Designing a minibinder for a bacterial DUF6922 domain-containing protein

Target sequence: MSNNNEILQQLSKHLFWDVDISEVDVEKHVRFIVERVVTRGNLNDFKLLLKTYTKKMIAQNVVKIRSLDKKTINFLSIYFDIDKKDFRCYS

Starting binder: DDDDDFENFVVWVFALLIIDVEDVLGKALSSSENSALRLKLLLKIISSAIRKMRKFLLMFREEKRKKRRKRSKKKKKK

Predicted structure:
């Protein structure tokens, strides 16, 4: 009922249009889900992300994303209190 | 465009900071023995939310200023 796979059903379908959602595992594919929500998700998607993962988990994954635009880096840096220099894609 | 981004940004920040406050309040209601400590924690979270809101607003105004100056330079060059 209330399990990890329910979030995948509640997230916007456009985030996963290019993959088989049945193959996505919330615990195994944390970075993939975080990246899709952060770069392409709406506010409800982001709220679901915060309910599913801790802020620490999210912060650890967003710094590893290879490609983020400057606005997204600024948002994540301020909200999660991450130094911009810690982002892999920061330049 | 930039104004639409600003309105969406403010809505996002406000909604997310409310979630932060609600999370702390929920934990305080379930386990707190000291009302003064709960209030102090809540005020600390609210203060953090205001600090982040100020940073977002400053960042957005700076980005808007940069875009306007860049467009002015392009027009002047043409």
């Amino acid at each position: 009922m209330s399990n990890n796979n329910e979030i995948l059903q509640q997230l916007s379908k456009h985030l996963f249009w290019d993959v088989d959602i049945s193959e996505v595992d919330v615990e195994k594919h944390v970075r993939f889900i975080v990246e899709r929500v952060v770069t392409r998700g709406n506010l409800n998607d982001f709220k679901l992300l915060l309910k599913t993962y801790t802020k620490k988990m999210i912060a650890q994954n967003v710094v590893k994303i290879r490609s983020l635009d400057k606005k997204t880096i600024n948002f994540l840096s301020i909200y999660f209190d991450i130094d911009k220099k810690d982002f892999r894609c920061y330049s | 465009d930039d104004d639409d981004d600003f309105e969406n940004f403010v809505v996002w920040v406000f909604a997310l900071l409310i979630i932060d406050v609600e999370d702390v309040l929920g934990k305080a209601l379930s386990s707190s023995e000291n009302s003064a400590l709960r209030l102090k924690l809540l005020l600390k979270i609210i203060s953090s939310a205001i600090r982040k809101m100020r940073k977002f607003l400053l960042m957005f105004r700076e980005e808007k200023r940069k875009k306007r100056r860049k467009r002015s330079k392009k027009k002047k060059k043409k």

Every structure and binding effect described here is a computer prediction, not a measurement.

Q: What happens when the starting binder receives p.Asp2Phe, p.Asp5Ser, p.Asp20Glu and p.Lys52Arg?

A: Predicted binding is reduced, and the mutant cannot be placed reliably. Originally, Asp2 grazes target Lys71, Asp5 pairs with it, and Asp20 engages target Lys55 and Tyr79. Lys52 lies against target Ile78 and Tyr79 and pairs with Asp81. Removing acids near a lysine may hurt, but no replacement is isolated. The start remains the reference, the best design so far.

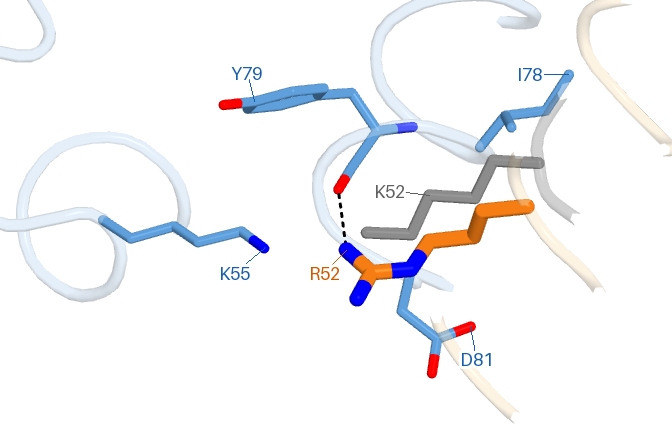
Binder p.Lys52Arg beside target Lys55, Ile78, Tyr79 and Asp81, with the old side chain gray, the new orange and target residues blue. Dashes in these pictures mark polar contacts in a single prediction; the text counts only contacts that most of the models share.

Q: What does p.Val24Glu do in the binder's first helix?

A: It improves predicted binding and enters the reference. Valine has no lasting contact, while glutamate just reaches target Lys55. Charge attraction may explain the gain, although some binder contacts with target Ile78 and Tyr79 disappear.

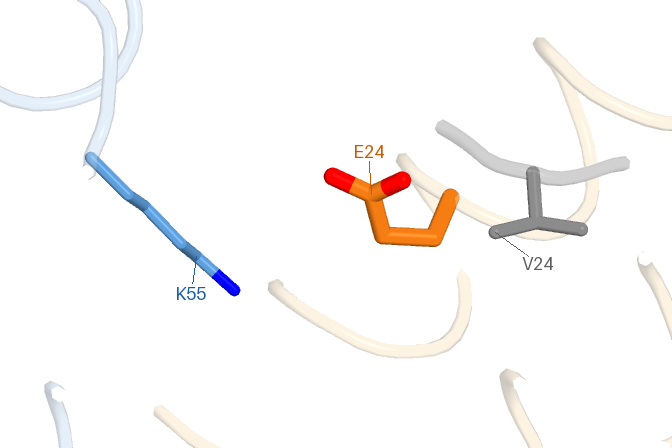
Binder p.Val24Glu near target Lys55.

Q: How does p.Phe56Trp fare in the second helix?

A: Predicted binding is sharply reduced, so the reference stands. Phe56 nestles against target Phe75, Ile78 and Tyr79, whereas the mutant has no dependable pose. The larger ring may not fit among its present neighbours.

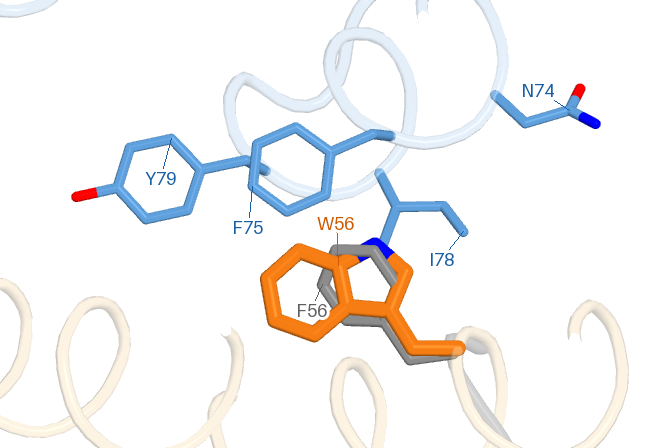
Binder p.Phe56Trp with target Asn74, Phe75, Ile78 and Tyr79.

Q: What about p.Ser32Val, in the binder's loop?

A: Predicted binding is essentially unchanged, and serine stays. Neither side chain keeps contact with the target, so the added hydrophobic surface presumably finds no partner.

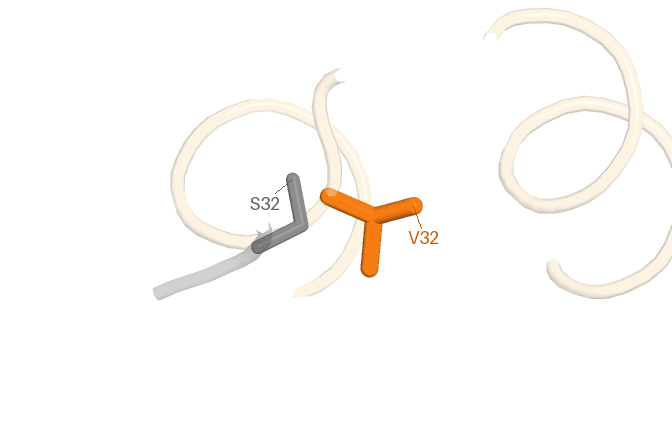
Binder p.Ser32Val, with no target residue close enough to draw.

Q: What follows from p.Asp5Glu, p.Ile19Phe, p.Asp23Leu and p.Lys66Glu?

A: With predicted binding improved, this mutant becomes the reference. Ile19 meets only target Lys47, but Phe19 also covers Leu50 and Lys51, and Leu23 newly reaches that same leucine. Glu66 brushes target Lys70, while position 5 has no stable partner before or after. Binder Glu24 now forms a salt bridge with target Lys55, and Leu16 and Asp20 regain target Tyr79. Wider nonpolar coverage and better charge matching probably help, though the credit cannot be divided.

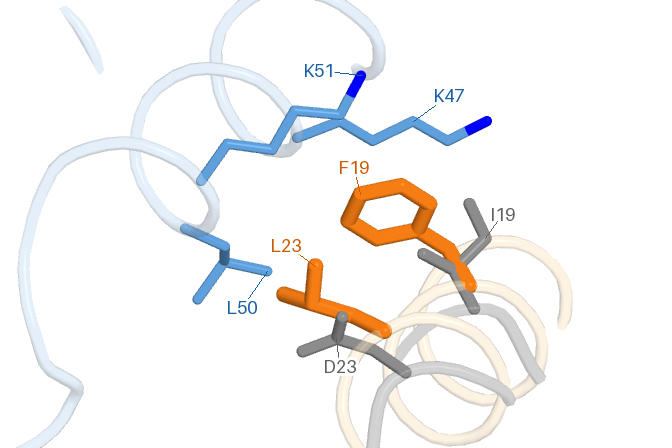
Binder p.Ile19Phe and p.Asp23Leu with target Lys47, Leu50 and Lys51.

Q: How do p.Phe9Asn, p.Leu23Phe, p.Glu24Gly and p.Phe56Tyr perform together?

A: Predicted binding is greatly reduced, and all are dropped. Phe9 rests on target Lys71 and Phe75, but asparagine only skims the lysine. Phe23 loses target Leu50, and Gly24 loses the bridge to target Lys55. Tyr56 gains a hydrogen bond to the backbone of target Phe75 but gives up Tyr79. The losses apparently outweigh that bond and a regained bridge between binder Lys52 and target Asp81.

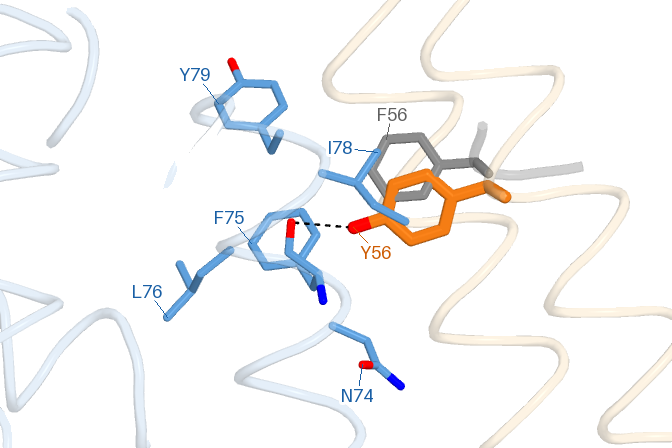
Binder p.Phe56Tyr with target Asn74, Phe75, Leu76, Ile78 and Tyr79.

Q: What is the effect of p.Trp12Met?

A: It leaves predicted binding about level, and the reference keeps tryptophan. That ring spans target Leu43, Phe46 and Phe75, while methionine touches only Leu43. The ring's extra reach therefore seems dispensable.

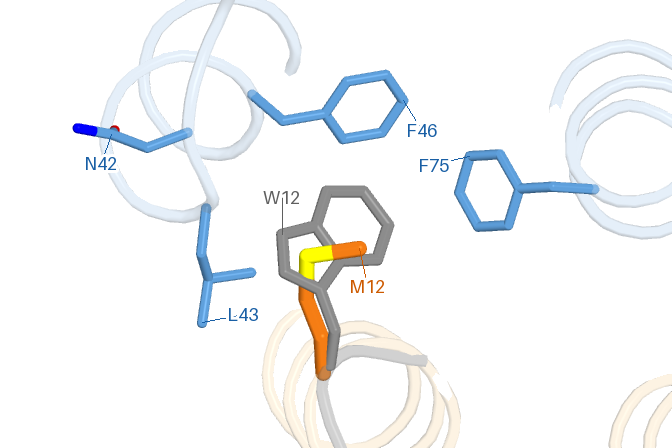
Binder p.Trp12Met with target Asn42, Leu43, Phe46 and Phe75.

Q: What comes of p.Leu16Glu, p.Arg51His, p.Phe56Met and p.Met59Lys?

A: Predicted binding is strongly reduced, with no credible pose, and the mutant is discarded. In the reference, Leu16 sits among target Leu43, Phe46, Phe75 and Tyr79. Phe56 adjoins it on this hydrophobic patch, Met59 covers target Asn74 and Ile78, and Arg51 pairs with target Asp81. Burying charges at positions 16 and 59 is plausibly costly, though the other replacements may contribute.

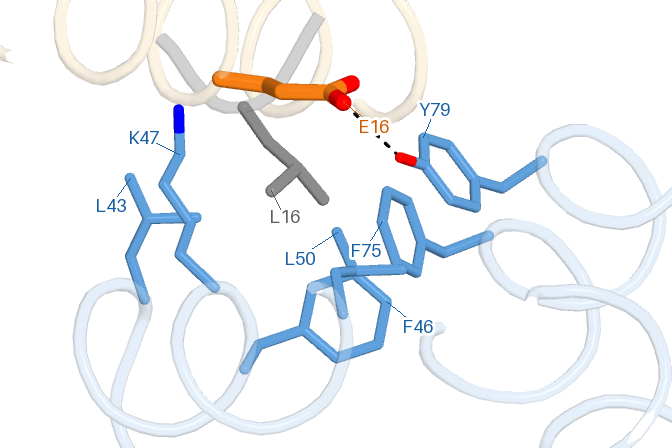
Binder p.Leu16Glu with target Leu43, Phe46, Lys47, Leu50, Phe75 and Tyr79.

Q: And p.Glu24Met with p.Arg51Gln?

A: The pair reduces predicted binding and is not kept. Glu24 and Arg51 form salt bridges with target Lys55 and Asp81, respectively. Methionine merely grazes the lysine, and glutamine holds no contact. Losing both charge pairs is the likely cause.

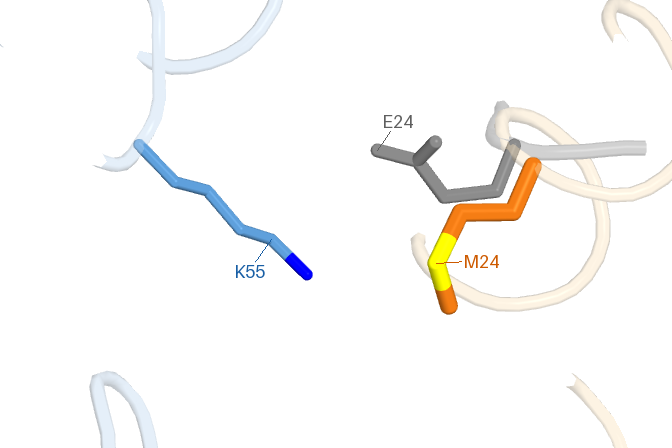
Binder p.Glu24Met near target Lys55.

Q: How does the binder respond to p.Val11Pro and p.Phe60Val?

A: Predicted binding is improved, making this the new reference. Neither position holds onto the target before or after. Elsewhere, binder Lys52 gains a salt bridge with target Asp81, and binder Val13 leaves target Phe75. Proline usually strains a helix, so a shift in shape is conceivable, but the contacts offer no clear explanation.

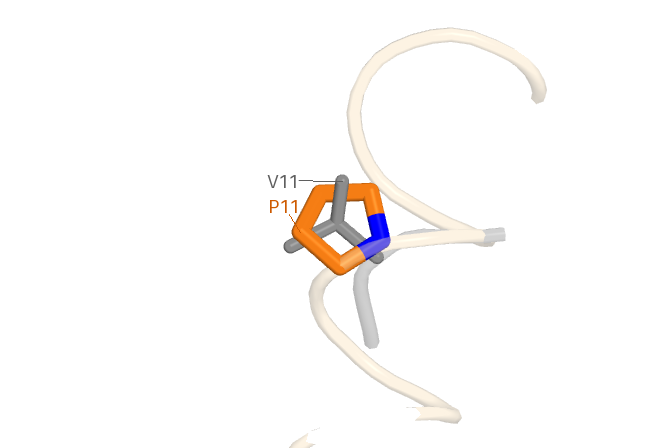
Binder p.Val11Pro, with no target residue within drawing range.

Q: What do p.Glu5Trp, p.Asp20Phe, p.Lys52Trp and p.Glu63Lys bring?

A: They bring a large reduction in predicted binding and no trustworthy pose, so none is retained. In the reference, Glu5 pairs with target Lys71, which Glu63 also approaches. Asp20 bridges to target Lys55, and Lys52 bonds to target Asp81 and the Tyr79 backbone. Bulky rings cannot make these salt bridges, and Lys63 may repel the target's lysines.

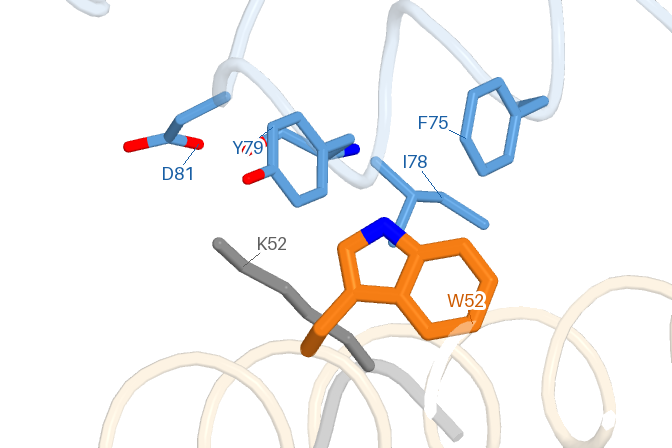
Binder p.Lys52Trp with target Phe75, Ile78, Tyr79 and Asp81.

Q: Where do p.Ala28Ile, p.Lys55Leu and p.Glu63Met lead?

A: Predicted binding is reduced, and the reference holds. Position 28 stays clear of the target, and binder Leu55 leans on target Ile78 as lysine does. Met63 lies along target Lys70 and Lys71, where glutamate makes only glancing contact with the latter. Although binder Trp12 and Val13 gain contacts, Phe56 loses target Phe75 and Tyr79, and Glu24 loses its salt bridge. This may be a poor trade.

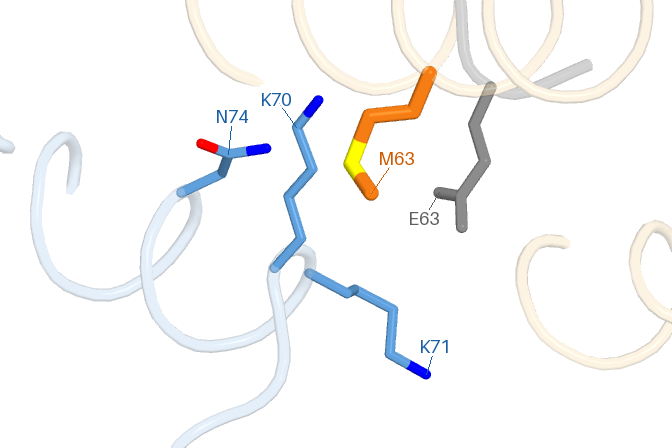
Binder p.Glu63Met with target Lys70, Lys71 and Asn74.

Q: What happens when p.Trp12Met, p.Phe56Trp and p.Met59Val are combined?

A: Predicted binding is improved, and all are carried forward. Met12 keeps target Leu43 and trades Phe75 for Asn42. Trp56 keeps target Phe75 and Ile78 and trades Tyr79 for Asn74, while Val59 retains Asn74 but releases Ile78. Binder Val13 and Ala15 gain target Phe75 and Leu43, respectively, as Leu16 leaves Tyr79. Since Trp56 alone fares badly in an earlier reference, smaller neighbours may now give it room, though intervening replacements could also matter.

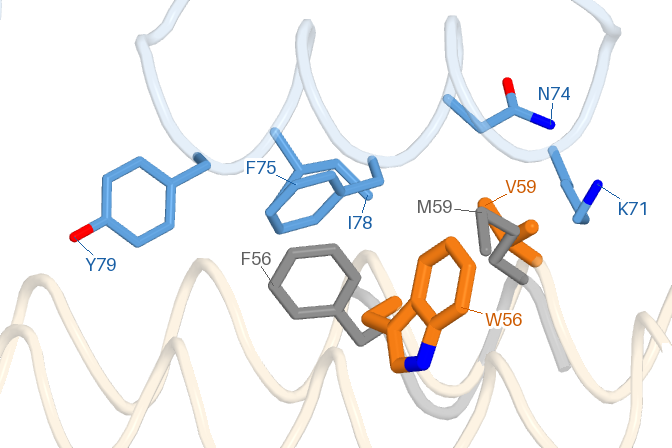
Binder p.Phe56Trp and p.Met59Val with target Lys71, Asn74, Phe75, Ile78 and Tyr79.

Q: What about p.Leu43Ala, p.Ala49Leu and p.Lys70Glu in the binder's second helix?

A: Predicted binding hardly changes, and the reference is kept. None of these positions engages the target with either side chain, which fits the flat result.

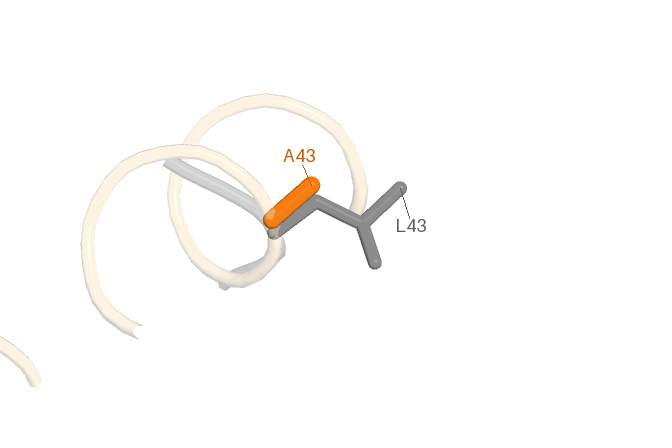
Binder p.Leu43Ala, with no target residue near enough to show.

Q: How do p.Arg38Ala, p.Leu43Ala and p.Ile45Val fare in that same helix?

A: Predicted binding is heavily reduced, and the mutant is set aside. Contacts do not explain this, as these positions have no steady target partner before or after. Shrinking several side chains together may weaken the binder's own fold.

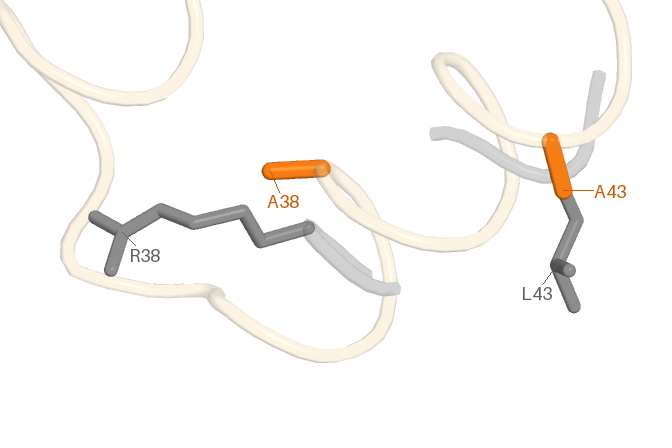
Binder p.Arg38Ala and p.Leu43Ala, with the old binder overlaid on the new pose and no target residue close enough to draw.

Q: What results from p.Phe6Arg, p.Leu16Lys, p.Val59Ala and p.Glu63Lys?

A: Predicted binding is steeply reduced and the pose is uncertain, so the reference stays. There, Phe6 rests on target Lys71, Leu16 on target Leu43, Phe46 and Phe75, and Val59 on target Asn74, while Glu63 pairs with target Lys70. The mutant probably puts charge into the hydrophobic patch and sets positive groups against lysines, with individual effects unresolved.

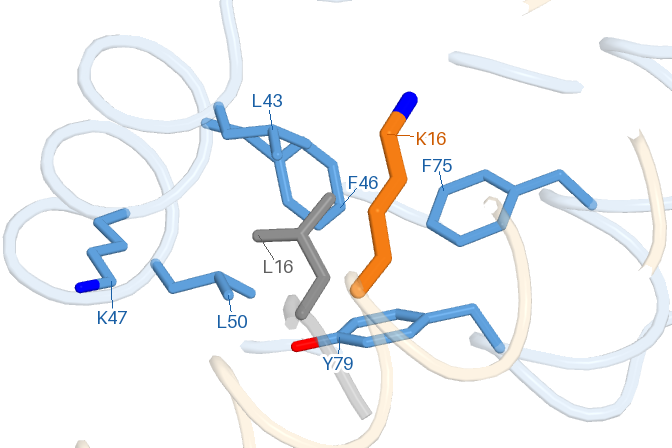
Binder p.Leu16Lys with target Leu43, Phe46, Lys47, Leu50, Phe75 and Tyr79.

Q: What do p.Asp20Gly and p.Ala28Ile do?

A: Predicted binding is about unchanged, and neither is adopted. Asp20 pairs with target Lys55 and hydrogen-bonds to target Tyr79, whereas glycine just brushes the tyrosine. Binder Glu24 also loses its bridge, and position 28 remains out of contact. These polar links seem expendable here, perhaps because water competes for them.

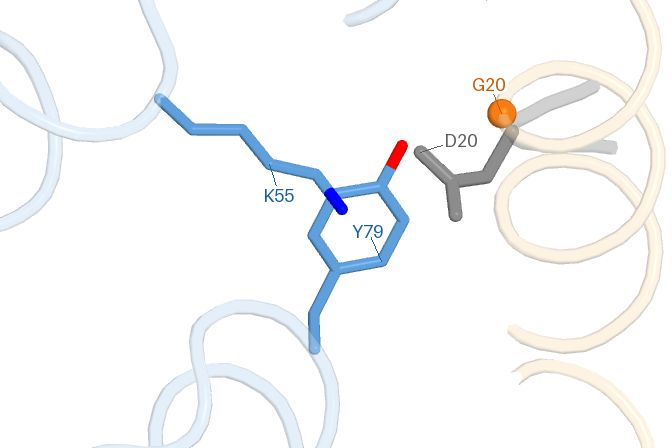
Binder p.Asp20Gly with target Lys55 and Tyr79.

Q: Which design is best overall?

A: It is the reference established by p.Trp12Met, p.Phe56Trp and p.Met59Val, which also inherits p.Asp5Glu, p.Val11Pro, p.Ile19Phe, p.Asp23Leu, p.Val24Glu, p.Phe60Val and p.Lys66Glu. Its predicted binding is greatly improved over the start, and its interface is confidently modelled.

Final binder: DDDDEFENFVPMVFALLIFDVELELGKALSSSENSALRLKLLLKIISSAIRKMRKWLLVVREEKREKRRKRSKKKKKK

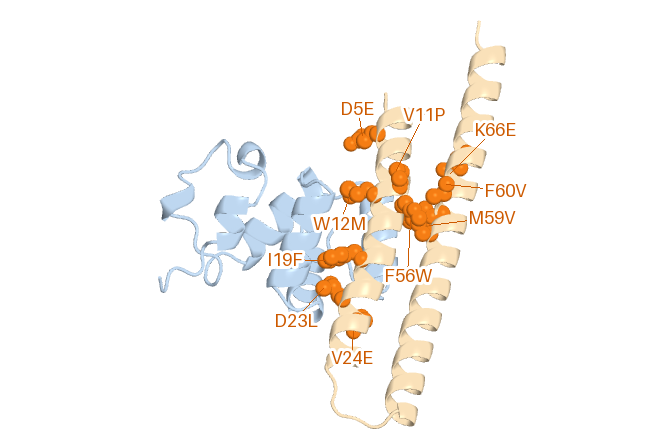
The final complex, with the target pale blue, the binder pale orange and side chains that differ from the start as orange spheres.

Q: What does this target want from a binder?

A: The predictions favor nonpolar side chains over target Leu43, Phe46, Phe75 and Ile78, supplied by binder Phe9, Met12, Val13, Ala15, Leu16 and an aromatic residue at 56. Tryptophan suits that position in the design with Met12 and Val59. Binder Phe19 extends the coverage to target Lys47, Leu50 and Lys51.

Around this patch, they favor complementary charges: binder Glu5 faces target Lys71, Glu63 and Glu66 face target Lys70, and Arg51 and Lys52 face target Asp81. Binder Asp20 and Glu24 meet target Lys55, though those bridges appear less essential.

Judging mostly from combined replacements, the predictions disfavor charge at binder position 16, lysine at 59 or 63, a small polar residue at 9, and bulky rings in place of the charged rim. They also caution against trimming binder positions 38, 43 and 45 together, even though these lie outside the interface.